Scientist: The target is N-alpha-acetyltransferase 20, with this sequence: MTTIRQFTCDDLFLFNNVNLDPLTETYGLSFYLQYLAHWPEYFQVAESPNGDIMGYIMGKAEGLQGNWHGHVTALTVAPEYRKLGVAATLMSGLEHISEKKQAYFVDLFVRVSNKVAVDMYKRLGYSVYRRVLEYYFGDPDEDAFDMRKALSRDVEKKSVIPLAHPVRPEDVD

The starting nanobody, numbered sequentially along its chain, is: QVQLVESGGALVQPGGSLRLSCAASGFTIFFKQARWYRQAPGKEREWVAGMEEDPDSTSYEDSVKGRFTISRDDARNTVYLQMNSLKPEDTAVYYCNVFDHGSYWGQGTQVTVSS

This is the structural model for those sequences.
């Protein structure tokens, strides 16, 4: 039986298996600690009956007025635990918390080259809102899809109406 | 009110150093992308350096690699650009930009490198 629980500082010493996947974004230690300090309710882990970390989700709530939203910063499932619905369960938990916070939508950024993740998010009800040019630094830089899912507070689903053109980070308002 | 204010621009001789600051008020800069741009007179604005939400993830325009360093002090709500080994072609107005879902700009600070 998979357990969903809040991420703790001790998990930082245990989650290496999950973070070694080359498709997973990894961050400096202080970045994880800041999320744990500011949005602990969004920081959840899926744990196997044996106590193995199967995956985790990290996110936040932010925005003003009609842009009040939940955000998925990282979602990672270990390769050996994939296709067990762990990603969907972790995402559903973040969406539920965002609903309780009266958010209008949930969004995320994903590399345009990550077709597997893009397809997965589409199956979870997310759609491409905009393409953000050169959002991910690298050699070369890579564009992101900004994907969104409207929540129940966005009755008319205005938050997910896609933009007509790609944008550069410096040119958005 | 949301505001970004650049400072630290000055007249400096070639080979010199400057540290530009970009102080944010009305919002917090941690967990956001920060970028520096510059614009010389009569030229288009060009990207200089960037930092992702994780400050360990940085990128630089080729002509400044090894000379410029972008950094962030979350406690002071400030982004920095450390500029070393300055050259006359670095002369420009330098602009700070912060992005998360929208984009915020400062008014710019003038850097002049001449002998």
């Amino acid at each position: 039986m998979t357990t969903i629980r809040q991420f703790t500082c001790d998990d930082l010493f245990l989650f290496n298996n999950v973070n070694l996947d080359p498709l997973t974004e990894t961050y400096g230690l202080s970045f994880y600690l800041q999320y744990l300090a500011h949005w602990p309710e969004y920081f959840q882990v899926a744990e196997s009956p044996n106590g193995d970390i199967m995956g985790y989700i990290m996110g936040k709530a932010e925005g003003l007025q009609g842009n009040w939203h939940g955000h998925v910063t990282a979602l990672t499932v270990a390769p050996e635990y994939r296709k067990l619905g762990v990603a969907a369960t972790l995402m559903s938990g973040l969406e539920h918390i965002s609903e309780k916070k009266q958010a209008y939508f949930v969004d995320l950024f994903v590399r345009v080259s990550n077709k597997v993740a893009v397809d997965m998010y589409k199956r979870l009800g997310y759609s491409v809102y905009r393409r953000v040019l050169e959002y991910y630094f690298g050699d070369p830089d890579e564009d992101a899809f900004d994907m969104r899912k409207a929540l129940s507070r966005d009755v008319e689903k205005k938050s997910v109406i896609p933009l007509a053109h790609p944008v550069r980070p410096e040119d958005v308002d | 009110q949301v505001q970004l204010v650049e400072s630290g621009g000055a007249l400096v001789q070639p080979g010199g150093s400057l540290r530009l600051s970009c102080a944010a008020s009305g919002f917090t800069i941690f967990f956001k992308q920060a970028r520096w741009y510059r614009q010389a007179p009569g030229k288009e604005r060009e990207w200089v350096a960037g930092m992702e939400e994780d400050p360990d993830s940085t990128s630089y325009e080729d002509s400044v690699k090894g000379r410029f360093t972008i950094s962030r002090d979350d406690a002071r709500n400030t982004v920095y650009l450390q500029m070393n080994s300055l050259k006359p072609e670095d002369t420009a107005v330098y602009y700070c930009n912060v992005f998360d879902h929208g984009s915020y700009w400062g008014q710019g600070t003038q850097v002049t490198v001449s002998s």

None of these binders has been made or tested, so all structures and effects on binding are predictions.

What does the substitution D54N do in the binder's CDR2?

Colleague: The design ranks better and becomes the template. D54 lies against the target's Y27 and F31 and hydrogen-bonds to its G28 backbone, whereas N54 only grazes F31. Elsewhere, binder E52 gains contact with target Y136, and binder F99 with target R130. Shedding a negative charge may help, but the local contacts don't explain the gain.

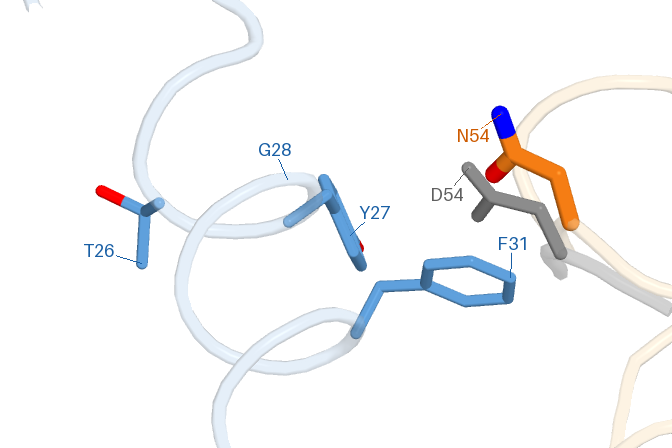
D54N is shown near target T26, Y27, G28 and F31, with the old side chain gray, the new one orange and target residues blue. These views use one predicted model apiece and draw its polar contacts as dashes; the description keeps to bonds found in a majority of the models.

Scientist: What about Q33N in CDR1 with H101T in CDR3?

Colleague: Predicted binding is improved, and both carry forward. Q33 touches target Y135 and F137 and bonds to the Y135 backbone; the shorter N33 simply hydrogen-bonds to Y135. T101 preserves the histidine's hydrogen bonds to target H69, D107 and R130, the last through its own backbone. A small hydroxyl side chain seems sufficient there, though either substitution could account for the gain.

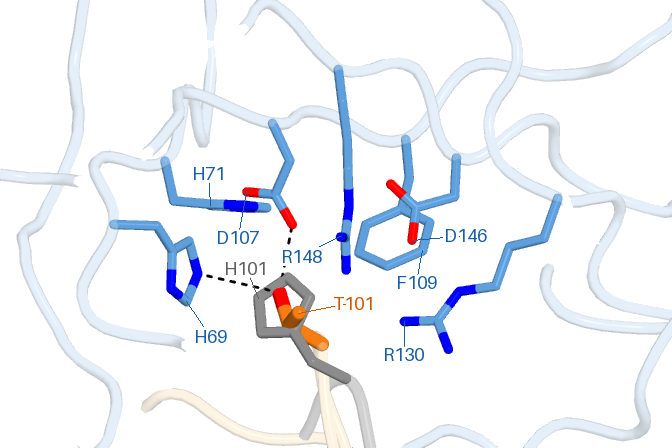
H101T is shown with target H69, D107, F109 and R130.

Scientist: And F31S with R35M in CDR1?

Colleague: That ranks far worse. The binder's F31 nestles among target Q34, Y35, H38 and W39; serine retains only Y35 of these, while adding a hydrogen bond to target K60. M35 still touches target F137 but loses arginine's contact with P169 and its bond to the E134 backbone. Either loss could matter.

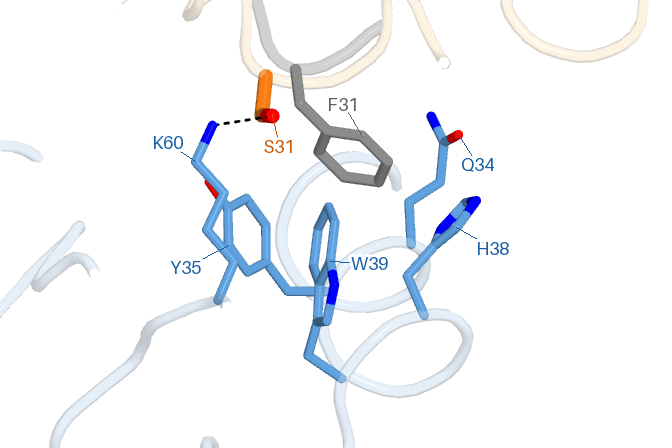
F31S is shown with target Q34, Y35, H38, W39 and K60.

Scientist: How does F30L in CDR1 fare with T101K?

Colleague: Predicted binding is sharply reduced. L30 keeps contact with target Q34 but lets go of target F31. K101 forms salt bridges to target E62 and D107, yet the backbone bond to R130 disappears, as does binder K32's own bridge to E62. The long lysine may be displacing existing interactions as it adds new ones.

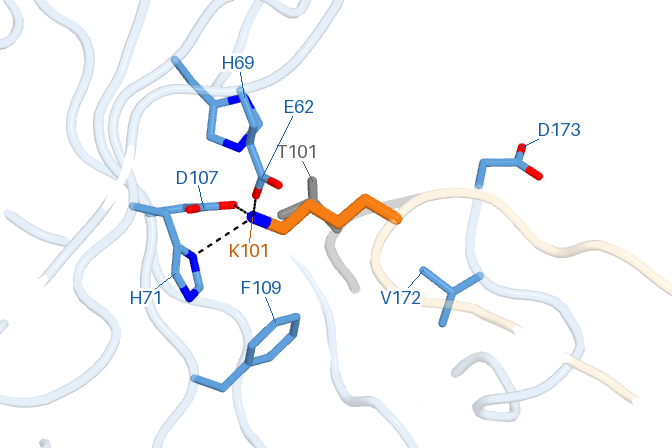
T101K is shown with target E62, H69, H71 and D107.

Scientist: What happens with G102N alone, in CDR3?

Colleague: It ranks worse. Glycine only brushes target V172 and D173, and asparagine adds just a faint contact with N67. Next door, binder S103 loses its hydrogen bond to the V172 backbone, so in this template the added side chain may unsettle the loop.

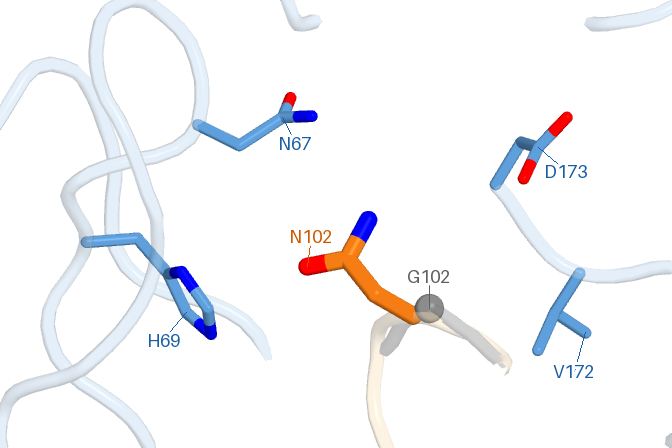
G102N is shown with target N67, V172 and D173.

Scientist: Suppose we combine P55G in CDR2 with T101S.

Colleague: Predicted binding is reduced. Neither proline nor glycine at 55 holds a lasting contact with the target. S101 keeps the bonds to target D107 and R130 but loses hold of H69. Threonine's methyl may help seat the residue, although glycine could also loosen CDR2.

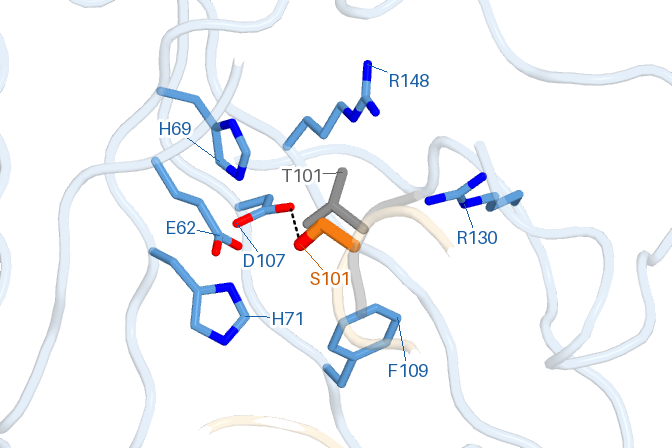
T101S is shown with target H69, D107 and R130.

Scientist: What about F31G, D100T and G102N together?

Colleague: This design ranks better, and all three enter the template. G31 keeps the backbone bond to target K60, while binder F30 picks up target Y35 and W39, which the removed ring had covered. D100 bridges to K60 but sits near the target's negative E62; neutral T100 hydrogen-bonds to E62 instead. N102 now rests against target N67 and bonds to the D173 backbone. Since G102N ranks worse alone, either its partners outweigh it or its effect depends on them.

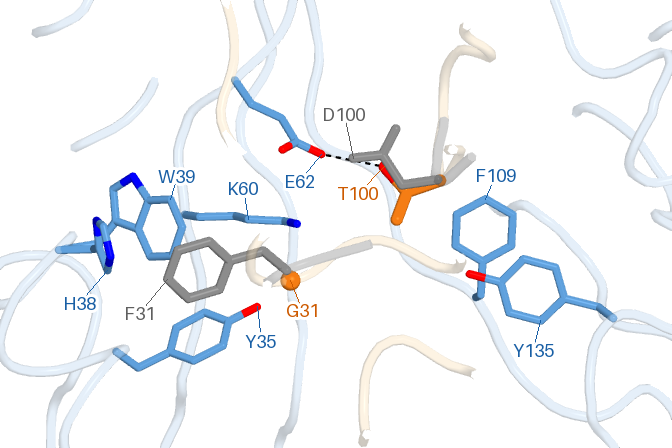
F31G and D100T are shown with target Y35, W39, K60 and E62.

Scientist: What follows from G31Y with F99I in CDR3?

Colleague: A large reduction in predicted binding. Y31 reaches target S30, F31 and Q34 but gives up the backbone bond to K60, and binder F30 loses target F31 and Y35. I99 retains target P169 and V172 but not Y135, which also loses its bond to binder N33. Crowding in CDR1 and the missing ring at 99 are both plausible causes.

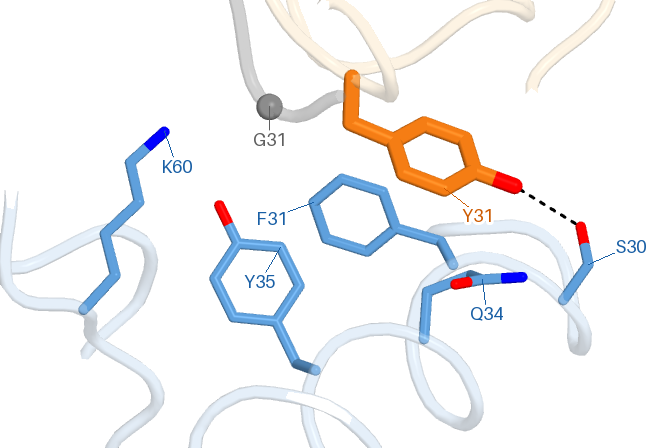
G31Y is shown with target S30, F31, Q34 and K60.

Scientist: And F30I with N102D?

Colleague: It ranks better, so both are kept. Like phenylalanine, I30 touches target Q34, Y35 and W39, but it trades target F31 for H38. A branched hydrophobic side chain appears to suit this largely aromatic patch. D102 loses the bond to the target's D173 backbone and only skims its surroundings, so its contacts suggest no benefit, though the two effects can't be separated.

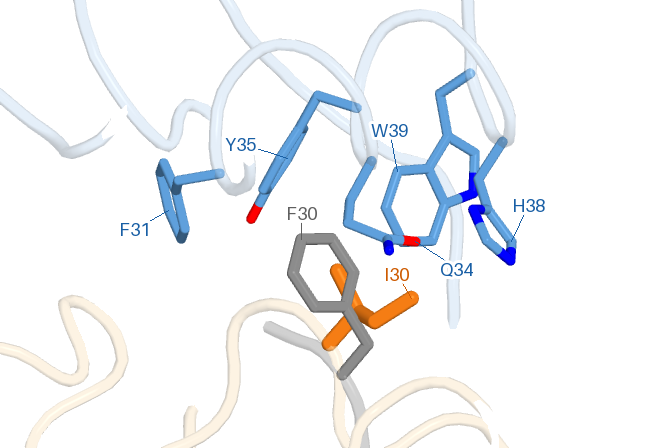
F30I is shown with target F31, Q34, Y35, H38 and W39.

Scientist: How about G50K in CDR2 with T101I?

Colleague: The pair ranks far worse. Where glycine hardly reaches target F137, K50 lies against it and adds a salt bridge to target D141. I101 touches target N67, H69 and F105, but has no hydroxyl for H69 and D107, and the R130 bond goes too. Losing that polar network probably outweighs the new bridge, unless the lysine is itself harmful.

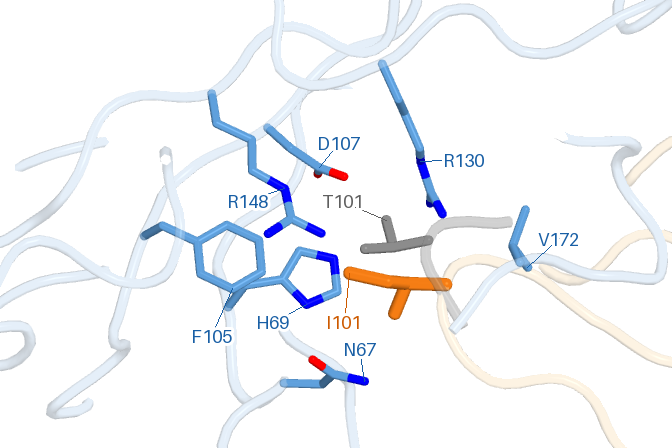
T101I is shown with target H69, F105, D107 and R130.

Scientist: What if E52 in CDR2, T100 and T101 all become serine?

Colleague: With E52S, T100S and T101S, predicted binding is reduced. S100 and S101 preserve the threonines' hydrogen bonds, but S101 loses the close fit against target H69, F105 and D107. S52 gives up glutamate's contact with target Y136 and its bond to the F137 backbone. Binder W47 also leaves F137. The smaller side chains seem to fill the interface less well.

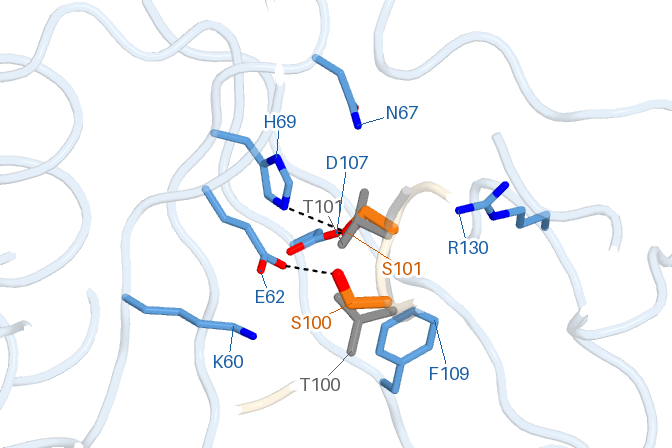
T100S and T101S are shown with target E62, H69, D107 and R130.

Scientist: What do G50S, E52R and N54Q do to CDR2?

Colleague: They rank much worse. S50 gains contact with target F137, while binder W47 loses it. R52 still touches target Y136 and F137, but drops the backbone bond and brings positive charge near target R111, which likely repels it. In this template N54 bonds to the target's T26 backbone; the longer Q54 keeps only the contact with Y27.

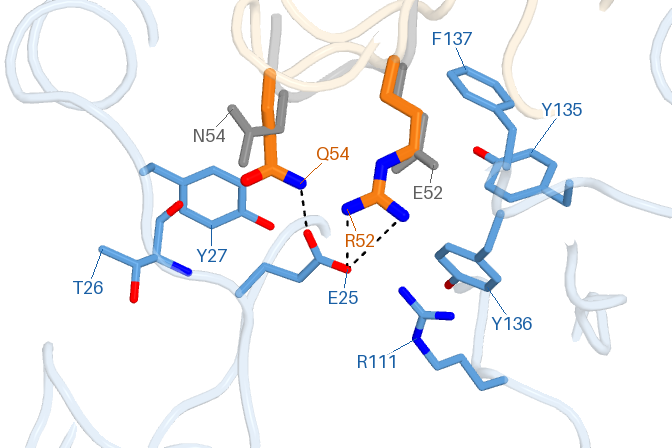
E52R and N54Q are shown with target T26, Y27, R111, Y136 and F137.

Scientist: And N33M with P55L?

Colleague: That design ranks worse. M33 rests against target Y135 without asparagine's hydrogen bond. P55 only grazes target F31, and leucine makes no persistent contact. The cost could come from the lost bond or from removing proline's restraint on the loop.

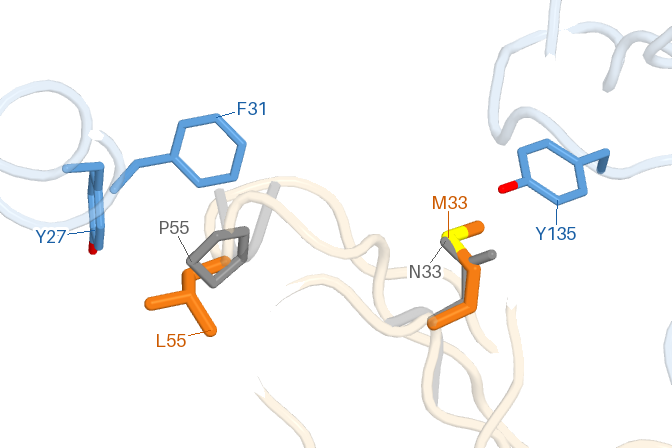
N33M and P55L are shown with target Y27, F31 and Y135.

Scientist: What about T28N in CDR1, with R35H and F99Y?

Colleague: Predicted binding is reduced. T28 sits against target W39, which N28 only brushes. H35 keeps target F137 but loses P169 and the E134 backbone bond, as methionine does, suggesting that arginine's reach matters. Y99 retains target Y135 and P169 and adds V172, so its contacts give no obvious reason for the decline.

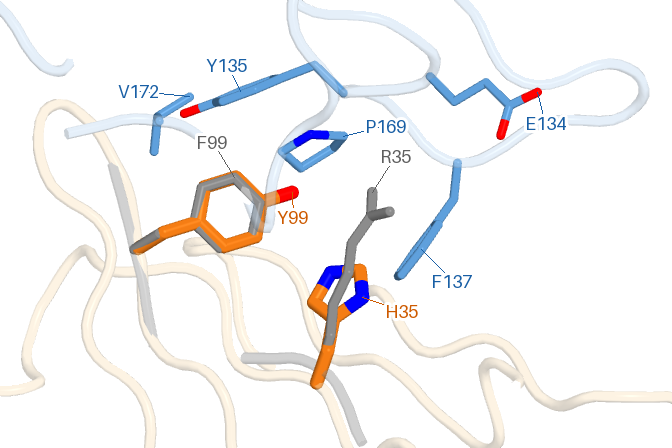
R35H and F99Y are shown with target E134, Y135, F137, P169 and V172.

Scientist: How does G31I with N54S come out?

Colleague: It ranks far worse, and the binder shifts on the target. I31 loses the backbone bond to target K60 and finds no stable replacement. S54 gives up target T26 and Y27, while binder T28 and I30 lose target W39 and H38, respectively. Isoleucine may crowd CDR1, but the shift makes the cause hard to assign.

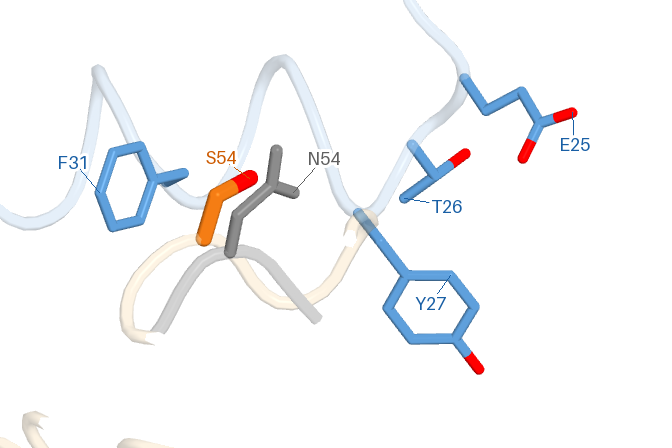
N54S is shown with target T26, Y27 and F31.

Scientist: And G31M with E53G in CDR2?

Colleague: Predicted binding is greatly reduced. M31 touches target F31 and Y35, but again the K60 bond disappears, and binder T28 leaves target W39. G53 removes only light contacts with target Y27, F31 and T73. Bulk at 31 may be unwelcome once residue 30 occupies the aromatic patch, though added flexibility at 53 could contribute.

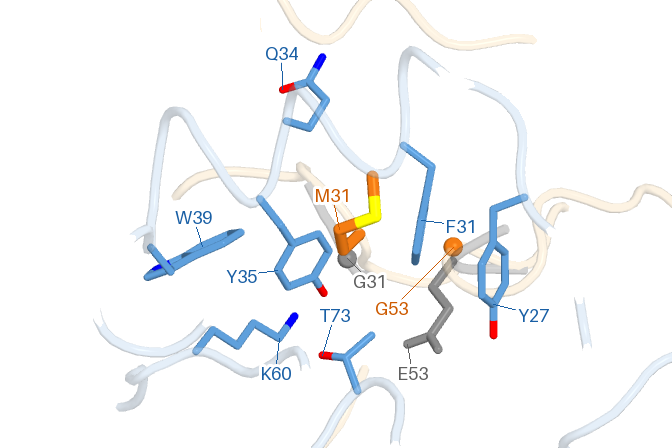
G31M and E53G are shown with target Y27, F31, Y35, K60 and T73.

Scientist: What does T28I with E53A do?

Colleague: Predicted binding is essentially unchanged, and the template stays. I28 adds target H38 to threonine's contact with W39, while A53 just skims target F31. The backbone bond to target K60 passes from binder G31 to I30, and binder T100 loses its bond to target E62. Small gains and losses may cancel.

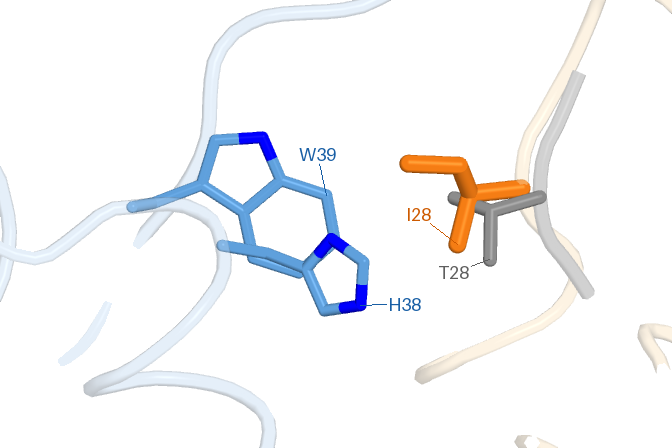
T28I is shown with target H38 and W39.

Scientist: Which design is best overall?

Colleague: The one carrying F30I, F31G, Q33N, D54N, D100T, H101T and G102D. It ranks far better than the start, with a confidently predicted interface.

Its sequence is: QVQLVESGGALVQPGGSLRLSCAASGFTIIGKNARWYRQAPGKEREWVAGMEENPDSTSYEDSVKGRFTISRDDARNTVYLQMNSLKPEDTAVYYCNVFTTDSYWGQGTQVTVSS

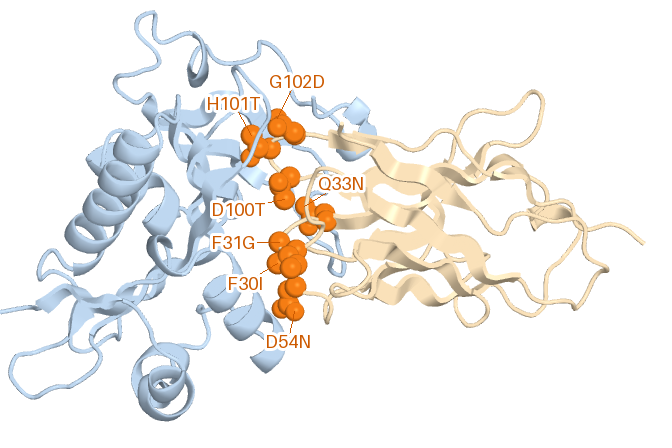
The final complex is shown with the target pale blue, the binder pale orange and side chains that differ from the start as orange spheres.

Scientist: So what does this target want from a binder?

Colleague: In CDR1, the predictions favor hydrophobic I30 against target Y35, H38 and W39, followed by G31, whose backbone bonds to target K60. Binder K32 pairs with target E62, N33 bonds to target Y135, and the long R35 reaches the target's E134 backbone.

In CDR2, they favor acidic E52 along target Y136 and F137, and neutral N54 beside target T26 and Y27. In CDR3, they favor an aromatic ring at 99 against target Y135 and P169, neutral T100 beside target E62, and T101, which combines a snug fit with hydrogen bonds to target H69 and D107. Framework Y37 and W105 hold target E170, though neither is varied here.

The predictions argue against restoring bulk at binder position 31, shortening R35, putting positive charge at 52, or placing lysine, isoleucine or serine at 101. Most of this evidence comes from combined substitutions, so individual preferences remain inferences. Extra contacts and salt bridges tend not to pay when existing hydrogen bonds are lost along the way.